Side-chain chemistry at an antibody interface with a carboxypeptidase regulatory-like domain

The site on this carboxypeptidase regulatory-like domain-containing protein from Anatilimnocola aggregata poses a mixed chemical problem. Its strands and loops set valines and a tyrosine among polar and charged groups, so a binder has to cover nonpolar surface while replacing the hydrogen bonds those groups make with water.

Target sequence: MYSRLAICVVLTWTTTIFSGCGNGVAQPEFATLHPVSGKLVRAGAPVAGGSLRFVPLSDQPEFNFNSIVEEDGSFRLTTVRTTDTRGERRPGAPAGEYSVIYYPVVVDQTVSNSEPVTLPQTVTIEANDNQIKLELPVDKPT

Starting antibody Fv: VH: EVQLQESGPSLVKPSQTLSLTCSVTGDSVTSYRWSWIRKFPGNKLEYMGYINLFDVTYYHPSLKSRISITRDTSKNQHYLQLSSVTTEDTATYYCANQGFHYWGEGTLVTVSA VL: DIVLTQSPATLSVTPGDSVSLSCRASQSVNSNLHWYQQKSHESPRLLIKYASQRLSGIPSRFSGSGSGTDFTLSINSVETEDFGMYFCQQFKVLPPTFGGGTKLEIK

A model of the two together, with the target as the first chain:
Amino acid sequence: MYSRLAICVVLTWTTTIFSGCGNGVAQPEFATLHPVSGKLVRAGAPVAGGSLRFVPLSDQPEFNFNSIVEEDGSFRLTTVRTTDTRGERRPGAPAGEYSVIYYPVVVDQTVSNSEPVTLPQTVTIEANDNQIKLELPVDKPT
Amino acid sequence: EVQLQESGPSLVKPSQTLSLTCSVTGDSVTSYRWSWIRKFPGNKLEYMGYINLFDVTYYHPSLKSRISITRDTSKNQHYLQLSSVTTEDTATYYCANQGFHYWGEGTLVTVSA
Amino acid sequence: DIVLTQSPATLSVTPGDSVSLSCRASQSVNSNLHWYQQKSHESPRLLIKYASQRLSGIPSRFSGSGSGTDFTLSINSVETEDFGMYFCQQFKVLPPTFGGGTKLEIK
């Protein structure tokens, strides 16, 4: 059942405003986010383009943690809510352990996916500034 | 069986933000990626970008500073926002599923003072 | 960006004629090229993938050929329903780009 109704809940007396006004669902609060940036390489060379998805080992279905990979291989992780029509992206991610998936950019829009690659090791995000070097495997079957 | 429909204002003033909604029926859980494409007067097509079911996006480099593609999983909807529009953003805007077998009907957006 | 040049810009034919539409890329795109049809007041329709692979449901009178920089869409025995715009699109190099289109119109 799809909901097309937007229900805005406004508490005018206390000046409290619920997040998510305009889409009918109160938006979850962001946890404390810590800066996460780094470089993606393969065989010592920067990987240009695509995206990274950080999948927390703890279940957090209300959030996605991802980044675009720039032409020089650099990335900066952001957190976004899965239900926020405004698409607010906040820099960083919660501290914890993450599995990392690389999504090559989909150049051919007519295919379903361009074969995402799960990195072999997890990444720990600390409660501080994180500078992370990520490495794609070099032995990929054709 | 998949149906896509674009909706939003047909007239936007320069410097404002163009905002469109793509509503999807009949394929709420099987599609992986949703695209936005626009067609300018004179029949020029431009691929604008995509969003996947994990909110991973790609944007055309010329639009990267002005474009936002978002989604709401509870509504099976995808959204296009294009900020700081000019008359050169006047176009028919389409959304399409992965595979490009299904396109919305398109919505004409005119940017005019 | 890879520029796709489609020629002719307009092709006027009588139903029953056979035609060829050209798409030329500014650099090699191997076989990473799609063809679309768009009729008046309709959305684009994907016809041919990977230069030569006709999609299910597309009439056999449509065929694609070529690789590298030179590509052709052929329509054998044009039918009245075939009139409209035809676009090529490359998908080898980002950003993906479209050709300017060929208008197929009744003579």

All structures here are predicted, and each effect comes from comparing computed interfaces, with nothing measured. Numbering is sequential along each chain. Antibody residues carry VH or VL, and other numbered residues belong to the target. Each variant is built on and compared with the incumbent, the best design so far.

Variant 1. Lysine in place of VL Pro96 is expected to reduce affinity sharply. The CDR-L3 proline packs against Gln109, whereas the variant has no reliable binding pose. A long, charged side chain probably fits poorly where a compact ring sits. The starting design remains the incumbent.

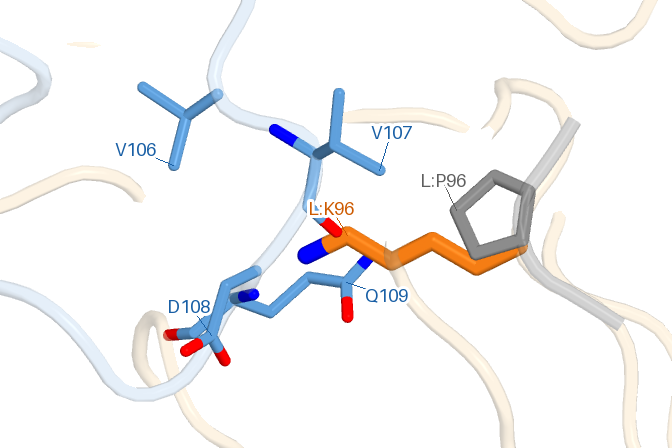
Lysine in place of VL Pro96, overlaid on the earlier pose near Val106 to Gln109, with the old side chain gray, the new one orange and target residues blue. In every panel, a dashed line is a polar contact in that particular model; the description keeps to bonds found in a majority of the models.

Variant 2. With lysine in place of VL Phe91, predicted affinity falls steeply. The phenylalanine lies against Val107 and Asp108, and the lysine variant cannot be placed with confidence. Despite the nearby acid, this position may prefer nonpolar contact to a partly buried charge.

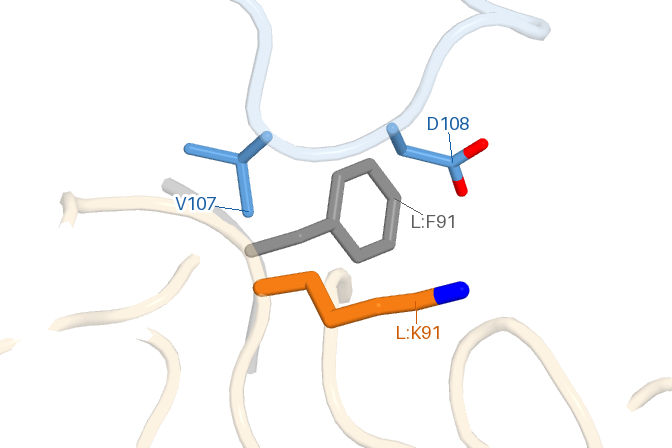
Lysine in place of VL Phe91, with Val107 and Asp108.

Variant 3. Serine in place of VL Lys49 is expected to reduce affinity greatly. This framework lysine hydrogen-bonds to Thr110, and without it the pose becomes uncertain. Serine can also hydrogen-bond, but is plausibly too short to reach the target loop.

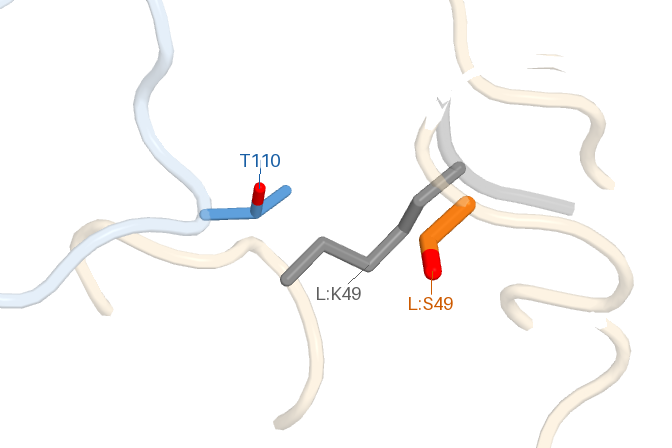
Serine in place of VL Lys49, overlaid on the earlier pose beside Thr110.

Variant 4. Four mutations come together: tyrosine in place of VH Arg33, valine in place of VH Thr57, asparagine in place of VH Gln98 and valine in place of VL Phe91. The set is expected to enhance affinity and becomes the incumbent. VH Tyr33 keeps the arginine's packing on Val106 but gives up its hydrogen bonds to the Gln109 and Val111 backbone. VH Val57 packs on Ile68 and hydrogen-bonds through its backbone to Ser51, both of which the threonine only grazes. VH Asn98 loses the contact with Ser112, and VL Val91 packs on Asp108 but no longer on Val107. Nearby, VH Tyr59 also meets Ile68. Better coverage of that isoleucine may help, but no single mutation can be credited.

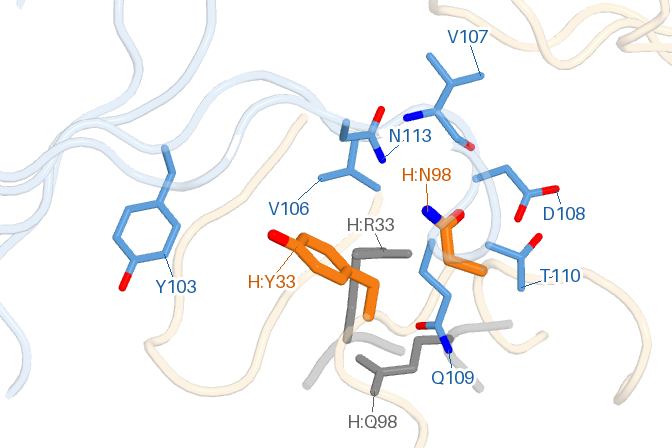
Tyrosine in place of VH Arg33 and asparagine in place of VH Gln98, with Tyr103, Val106 to Thr110 and Asn113.

Variant 5. Tryptophan in place of VL Leu94 is expected to enhance affinity substantially, and is carried forward. Leucine touches Val105 and Val107, while the indole also reaches Val106. Its broad face probably shields this hydrophobic stretch more completely. Elsewhere, VH Tyr58 gains contact with Gly50, VL His34 with Asp108, and VL Lys49 with the Thr110 backbone.

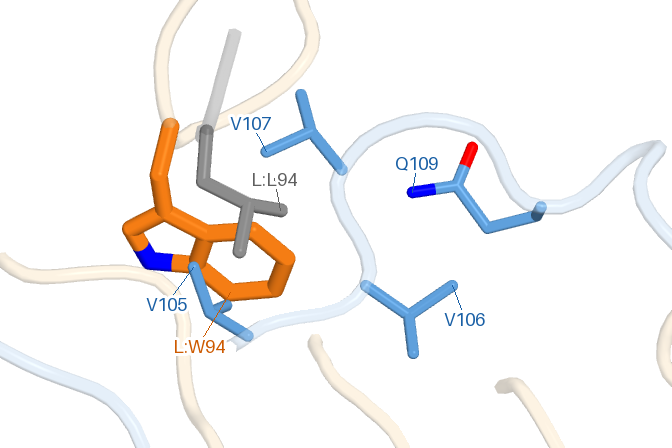
Tryptophan in place of VL Leu94, with Val105, Val106, Val107 and Gln109.

Variant 6. Arginine in place of VH Tyr50 brings a large predicted loss of affinity. The CDR-H2 tyrosine both packs on Val106 and hydrogen-bonds to its backbone. With arginine, no dependable pose emerges, perhaps because a flexible, charged donor is a poor substitute beside the valines.

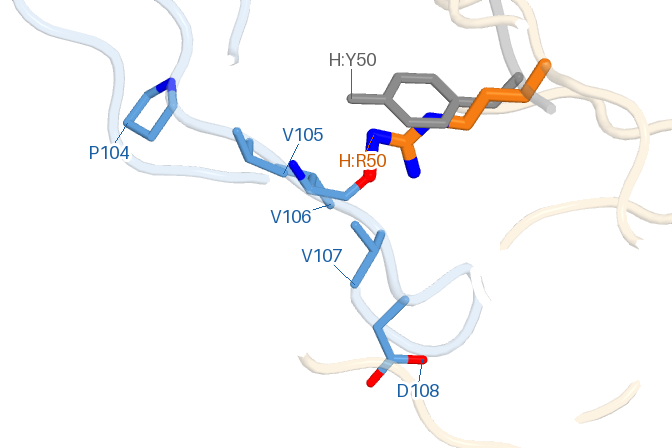
Arginine in place of VH Tyr50, with Pro104 to Asp108.

Variant 7. Lysine in place of VH Tyr58 is expected to reduce affinity. The tyrosine rests on Gly49, Gly50, Ile68 and Val105 and hydrogen-bonds to the Gly50 backbone. Lysine retains only Val105, although VH Tyr32 picks up Asn113. Glycines leave the backbone exposed, a surface that a flat ring likely covers better than a slender chain.

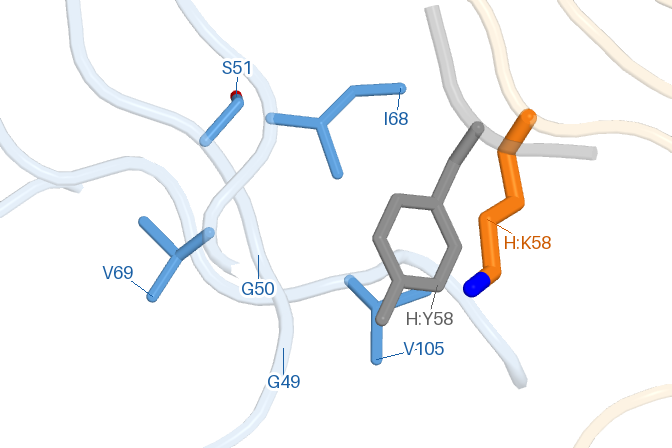
Lysine in place of VH Tyr58, with Gly49, Gly50, Ser51, Ile68 and Val105.

Variant 8. For serine in place of VH Tyr50, the expected reduction in affinity is large. Serine finds a hydrogen bond to Gln109 but loses both interactions with Val106, and VH Tyr58 slips off Gly50. A hydroxyl without the ring to position it appears insufficient.

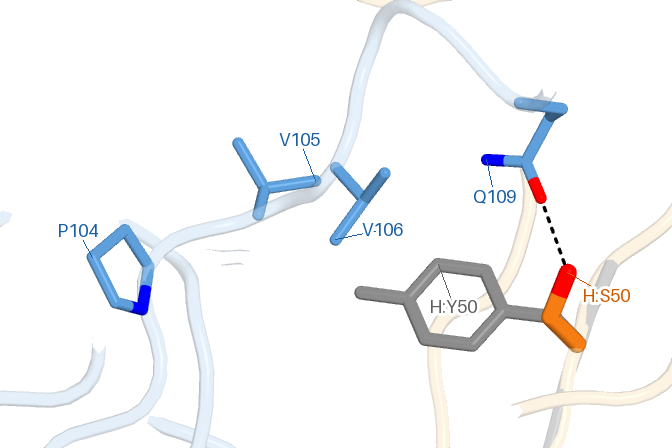
Serine in place of VH Tyr50, with Pro104, Val105, Val106 and Gln109.

Variant 9. Glutamate in place of VH Phe54 is expected to reduce affinity severely. Phenylalanine packs on Arg53 and Tyr103 while its backbone hydrogen-bonds to Asn64 and Asn66. Glutamate makes no lasting contact, even with the arginine. VH Asp55 also leaves Val80, VH Val56 leaves Asn66, and VH Thr73 loses its backbone bond to Thr82, suggesting that the ring anchors this side of the interface.

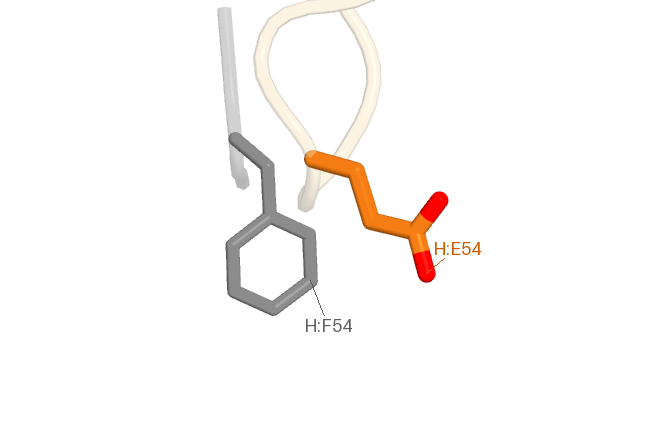
Glutamate in place of VH Phe54, with the old binder overlaid on the new pose and no target residue near enough to draw.

Variant 10. This variant has aspartate in place of VH Tyr33, tyrosine in place of VH Phe54, phenylalanine in place of VL Lys92 and glutamate in place of VL Trp94. Modelled affinity drops sharply. In the incumbent, VH Tyr33 and VL Trp94 cover the valine stretch, VH Phe54 meets Arg53 and Tyr103, and VL Lys92 only brushes Val107. The variant yields no trustworthy pose. Acids facing the valines are a plausible cause, but the effects cannot be separated.

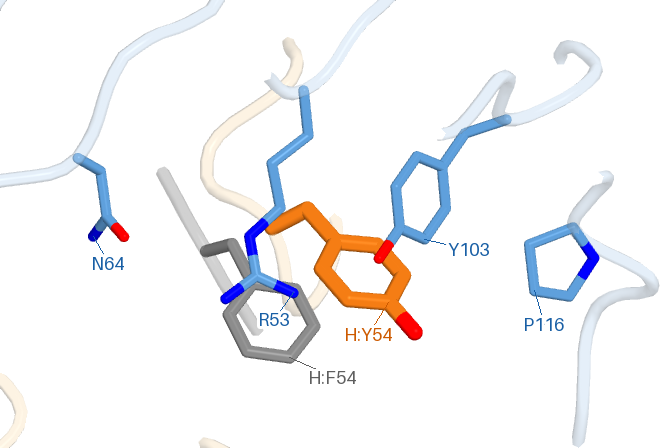
Tyrosine in place of VH Phe54, overlaid on the earlier pose with Arg53, Asn64, Tyr103 and Pro116.

Variant 11. Isoleucine in place of VL Val93 is expected to leave affinity about the same. Either residue only skims Val107, so the extra carbon seems to find little to cover. Valine stays.

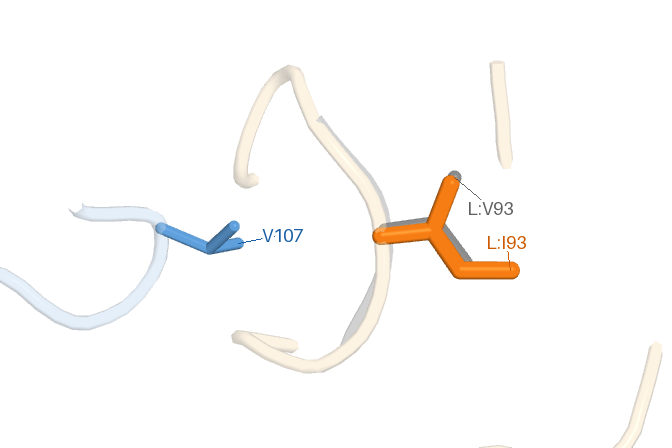
Isoleucine in place of VL Val93, with Val107.

Variant 12. Predicted affinity is essentially unchanged by serine in place of VL Arg54. Neither side chain has a persistent target contact, which likely explains why removing the charge matters so little. The incumbent keeps its arginine.

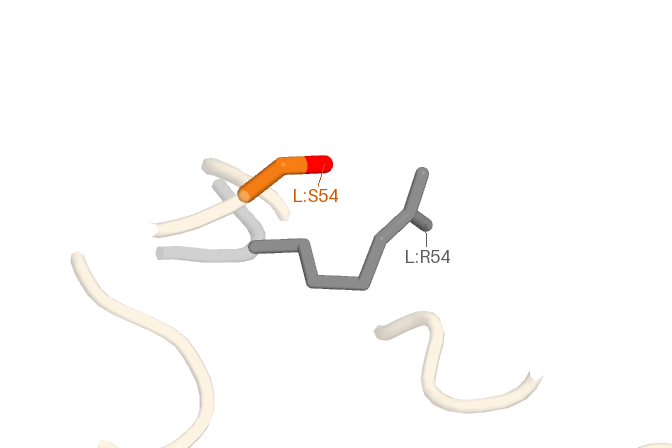
Serine in place of VL Arg54, with no target residue near enough to draw.

Variant 13. Lysine in place of VH Tyr50 is expected to reduce affinity markedly. It preserves the hydrogen bond to the Val106 backbone but loses the packing. Contacts of VH Tyr58 with Val105, VH Thr73 with Thr82 and VL Leu46 with Thr110 also disappear. Read with the arginine and serine variants, this suggests that the position needs the ring as well as a donor.

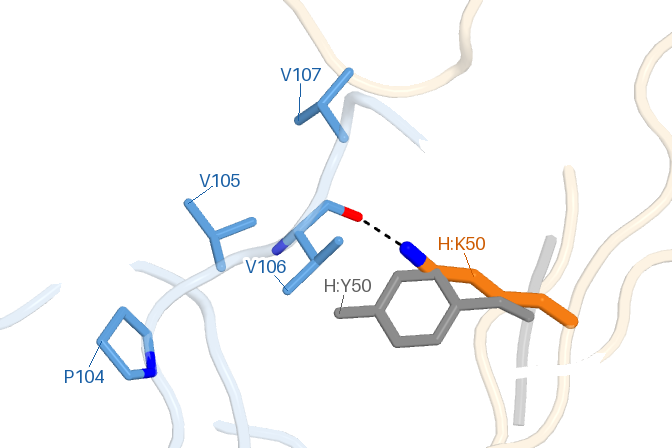
Lysine in place of VH Tyr50, with Pro104 to Val107.

Variant 14. Arginine in place of VH Phe54, tryptophan in place of VL Tyr50, arginine in place of VL Gln89 and alanine in place of VL Val91 together are expected to reduce affinity greatly. The mutations remove the ring against Arg53 and Tyr103, the hydroxyl bonded to Asp108, and a valine packed on Val107 and Asp108 in the incumbent. VL Gln89 has no stable contact there. No pose is well defined, and although repulsion from Arg53 may contribute, the cause is unresolved.

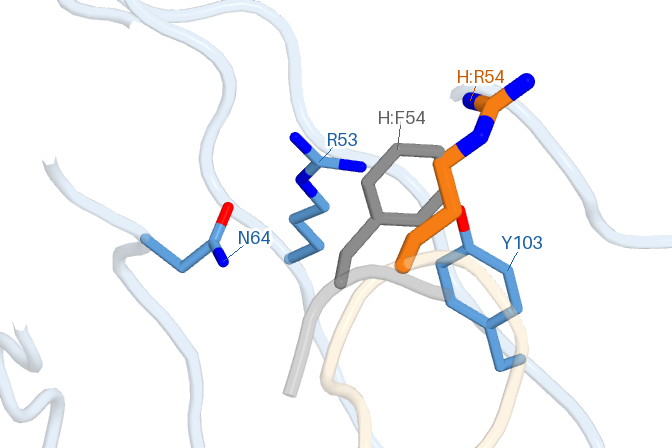
Arginine in place of VH Phe54, with Arg53, Asn64 and Tyr103.

Variant 15. Here isoleucine stands in place of VH Tyr50, threonine in place of VH Asn52, lysine in place of VH Tyr58 and alanine in place of VH Gly99. A large fall in affinity is expected. VH Ile50 scarcely reaches Val106, VH Thr52 loses a marginal contact with Tyr103, and VH Lys58 holds only Ile68. VH Ala99 lacks the glycine's backbone bonds to Gln109 and Val111, and VH Tyr47 and VH Phe100 leave Gln109. The lysine is unfavorable alone in variant 7, but the other contributions are unknown.

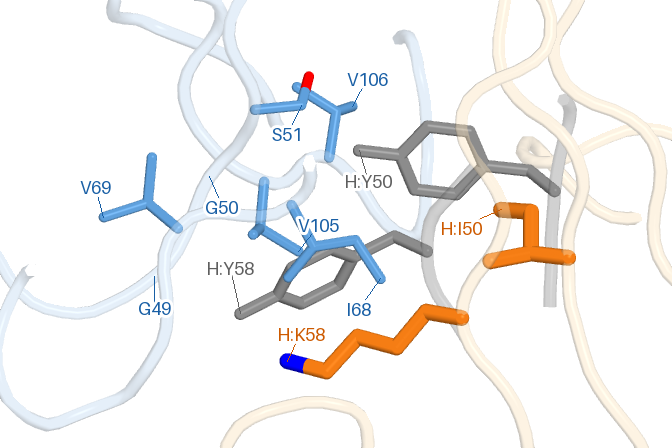
Lysine in place of VH Tyr58 and isoleucine in place of VH Tyr50, with Gly49 to Ser51, Ile68, Val105 and Val106.

Variant 16. Tyrosine in place of VH Val56 is expected to reduce affinity steeply. Valine packs on Ser51 and Asn66. Tyrosine keeps both, extends to Ser67, Ile68 and Arg89, and hydrogen-bonds to Asn66, Arg89 and the backbone from Asn66 to Ile68. These richer contacts do not explain the loss, though the ring may be too bulky to fit without strain.

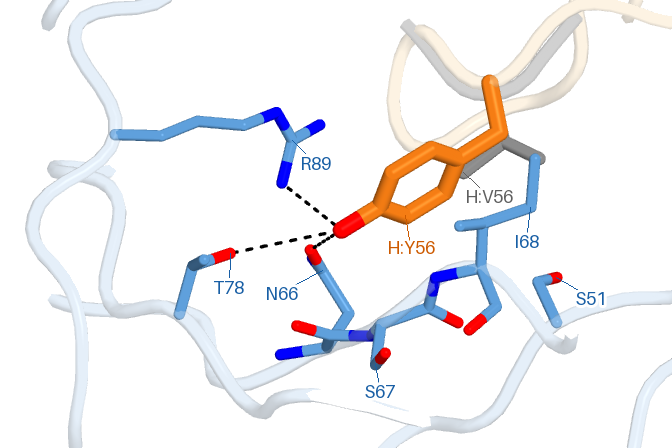
Tyrosine in place of VH Val56, with the old binder overlaid on the new pose near Ser51, Asn66, Ser67, Ile68 and Arg89.

Variant 17. Isoleucine in place of VH Val56 is expected to enhance affinity, and becomes the incumbent. It keeps Ser51 and Asn66 and adds Tyr103, probably filling a small gap without tyrosine's bulk. VH Tyr32 gains Asn113, while VL His34 stops packing on Asp108 and VL Lys49 exchanges its hydrogen bonds to Thr110 for packing.

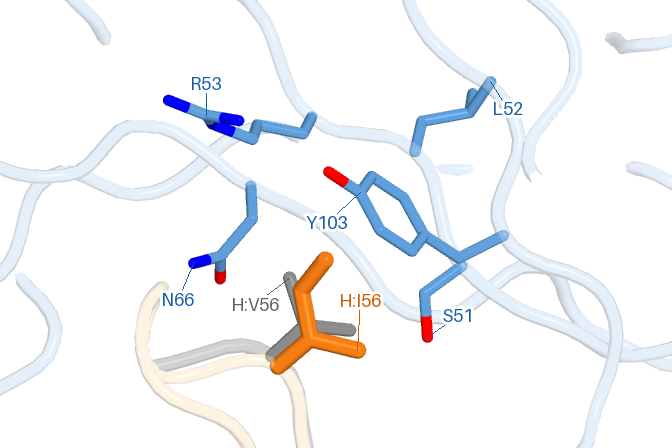
Isoleucine in place of VH Val56, with Ser51, Arg53, Asn66 and Tyr103.

Variant 17 is the best design overall, with a confidently modelled interface and predicted affinity far above the start. It carries VH Tyr33, Ile56, Val57 and Asn98, plus VL Val91 and Trp94.

Final sequence: VH: EVQLQESGPSLVKPSQTLSLTCSVTGDSVTSYYWSWIRKFPGNKLEYMGYINLFDIVYYHPSLKSRISITRDTSKNQHYLQLSSVTTEDTATYYCANNGFHYWGEGTLVTVSA VL: DIVLTQSPATLSVTPGDSVSLSCRASQSVNSNLHWYQQKSHESPRLLIKYASQRLSGIPSRFSGSGSGTDFTLSINSVETEDFGMYFCQQVKVWPPTFGGGTKLEIK

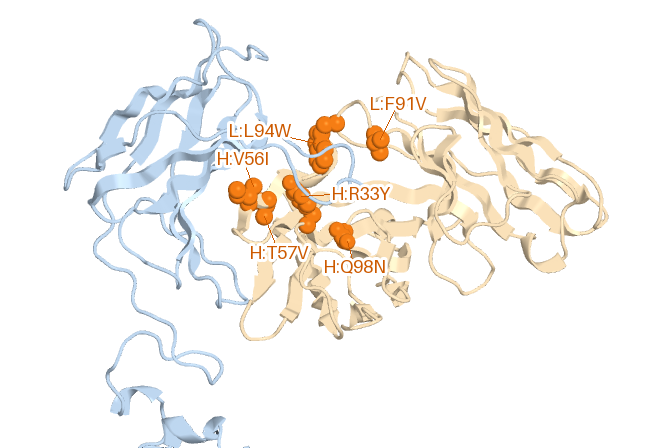
The final complex, with the target pale blue, the binder pale orange and side chains that differ from the start as orange spheres.

For this target, the predictions favor aromatic cover over Val105 to Val107 and the neighboring strands. That means tryptophan at VL 94, tyrosine at VH 50 to pack and bond with Val106, tyrosine at VH 58 over Gly49 and Gly50, and phenylalanine at VH 54 against Arg53 and Tyr103. VH 56 suits a modest branched side chain, with isoleucine ahead of valine. Along Val107 to Thr110, they favor keeping proline at VL 96, a nonpolar residue at VL 91 and the reach of lysine at VL 49. VH Tyr33, Val57 and Asn98 and VL Val91 are supported only as a set, while the changes tried at VL 54 and VL 93 make little difference. The predictions argue against charges at the packing positions, even near an opposite charge, against serine at VH 50 or VL 49, and against tyrosine at VH 56, however many contacts it appears to add.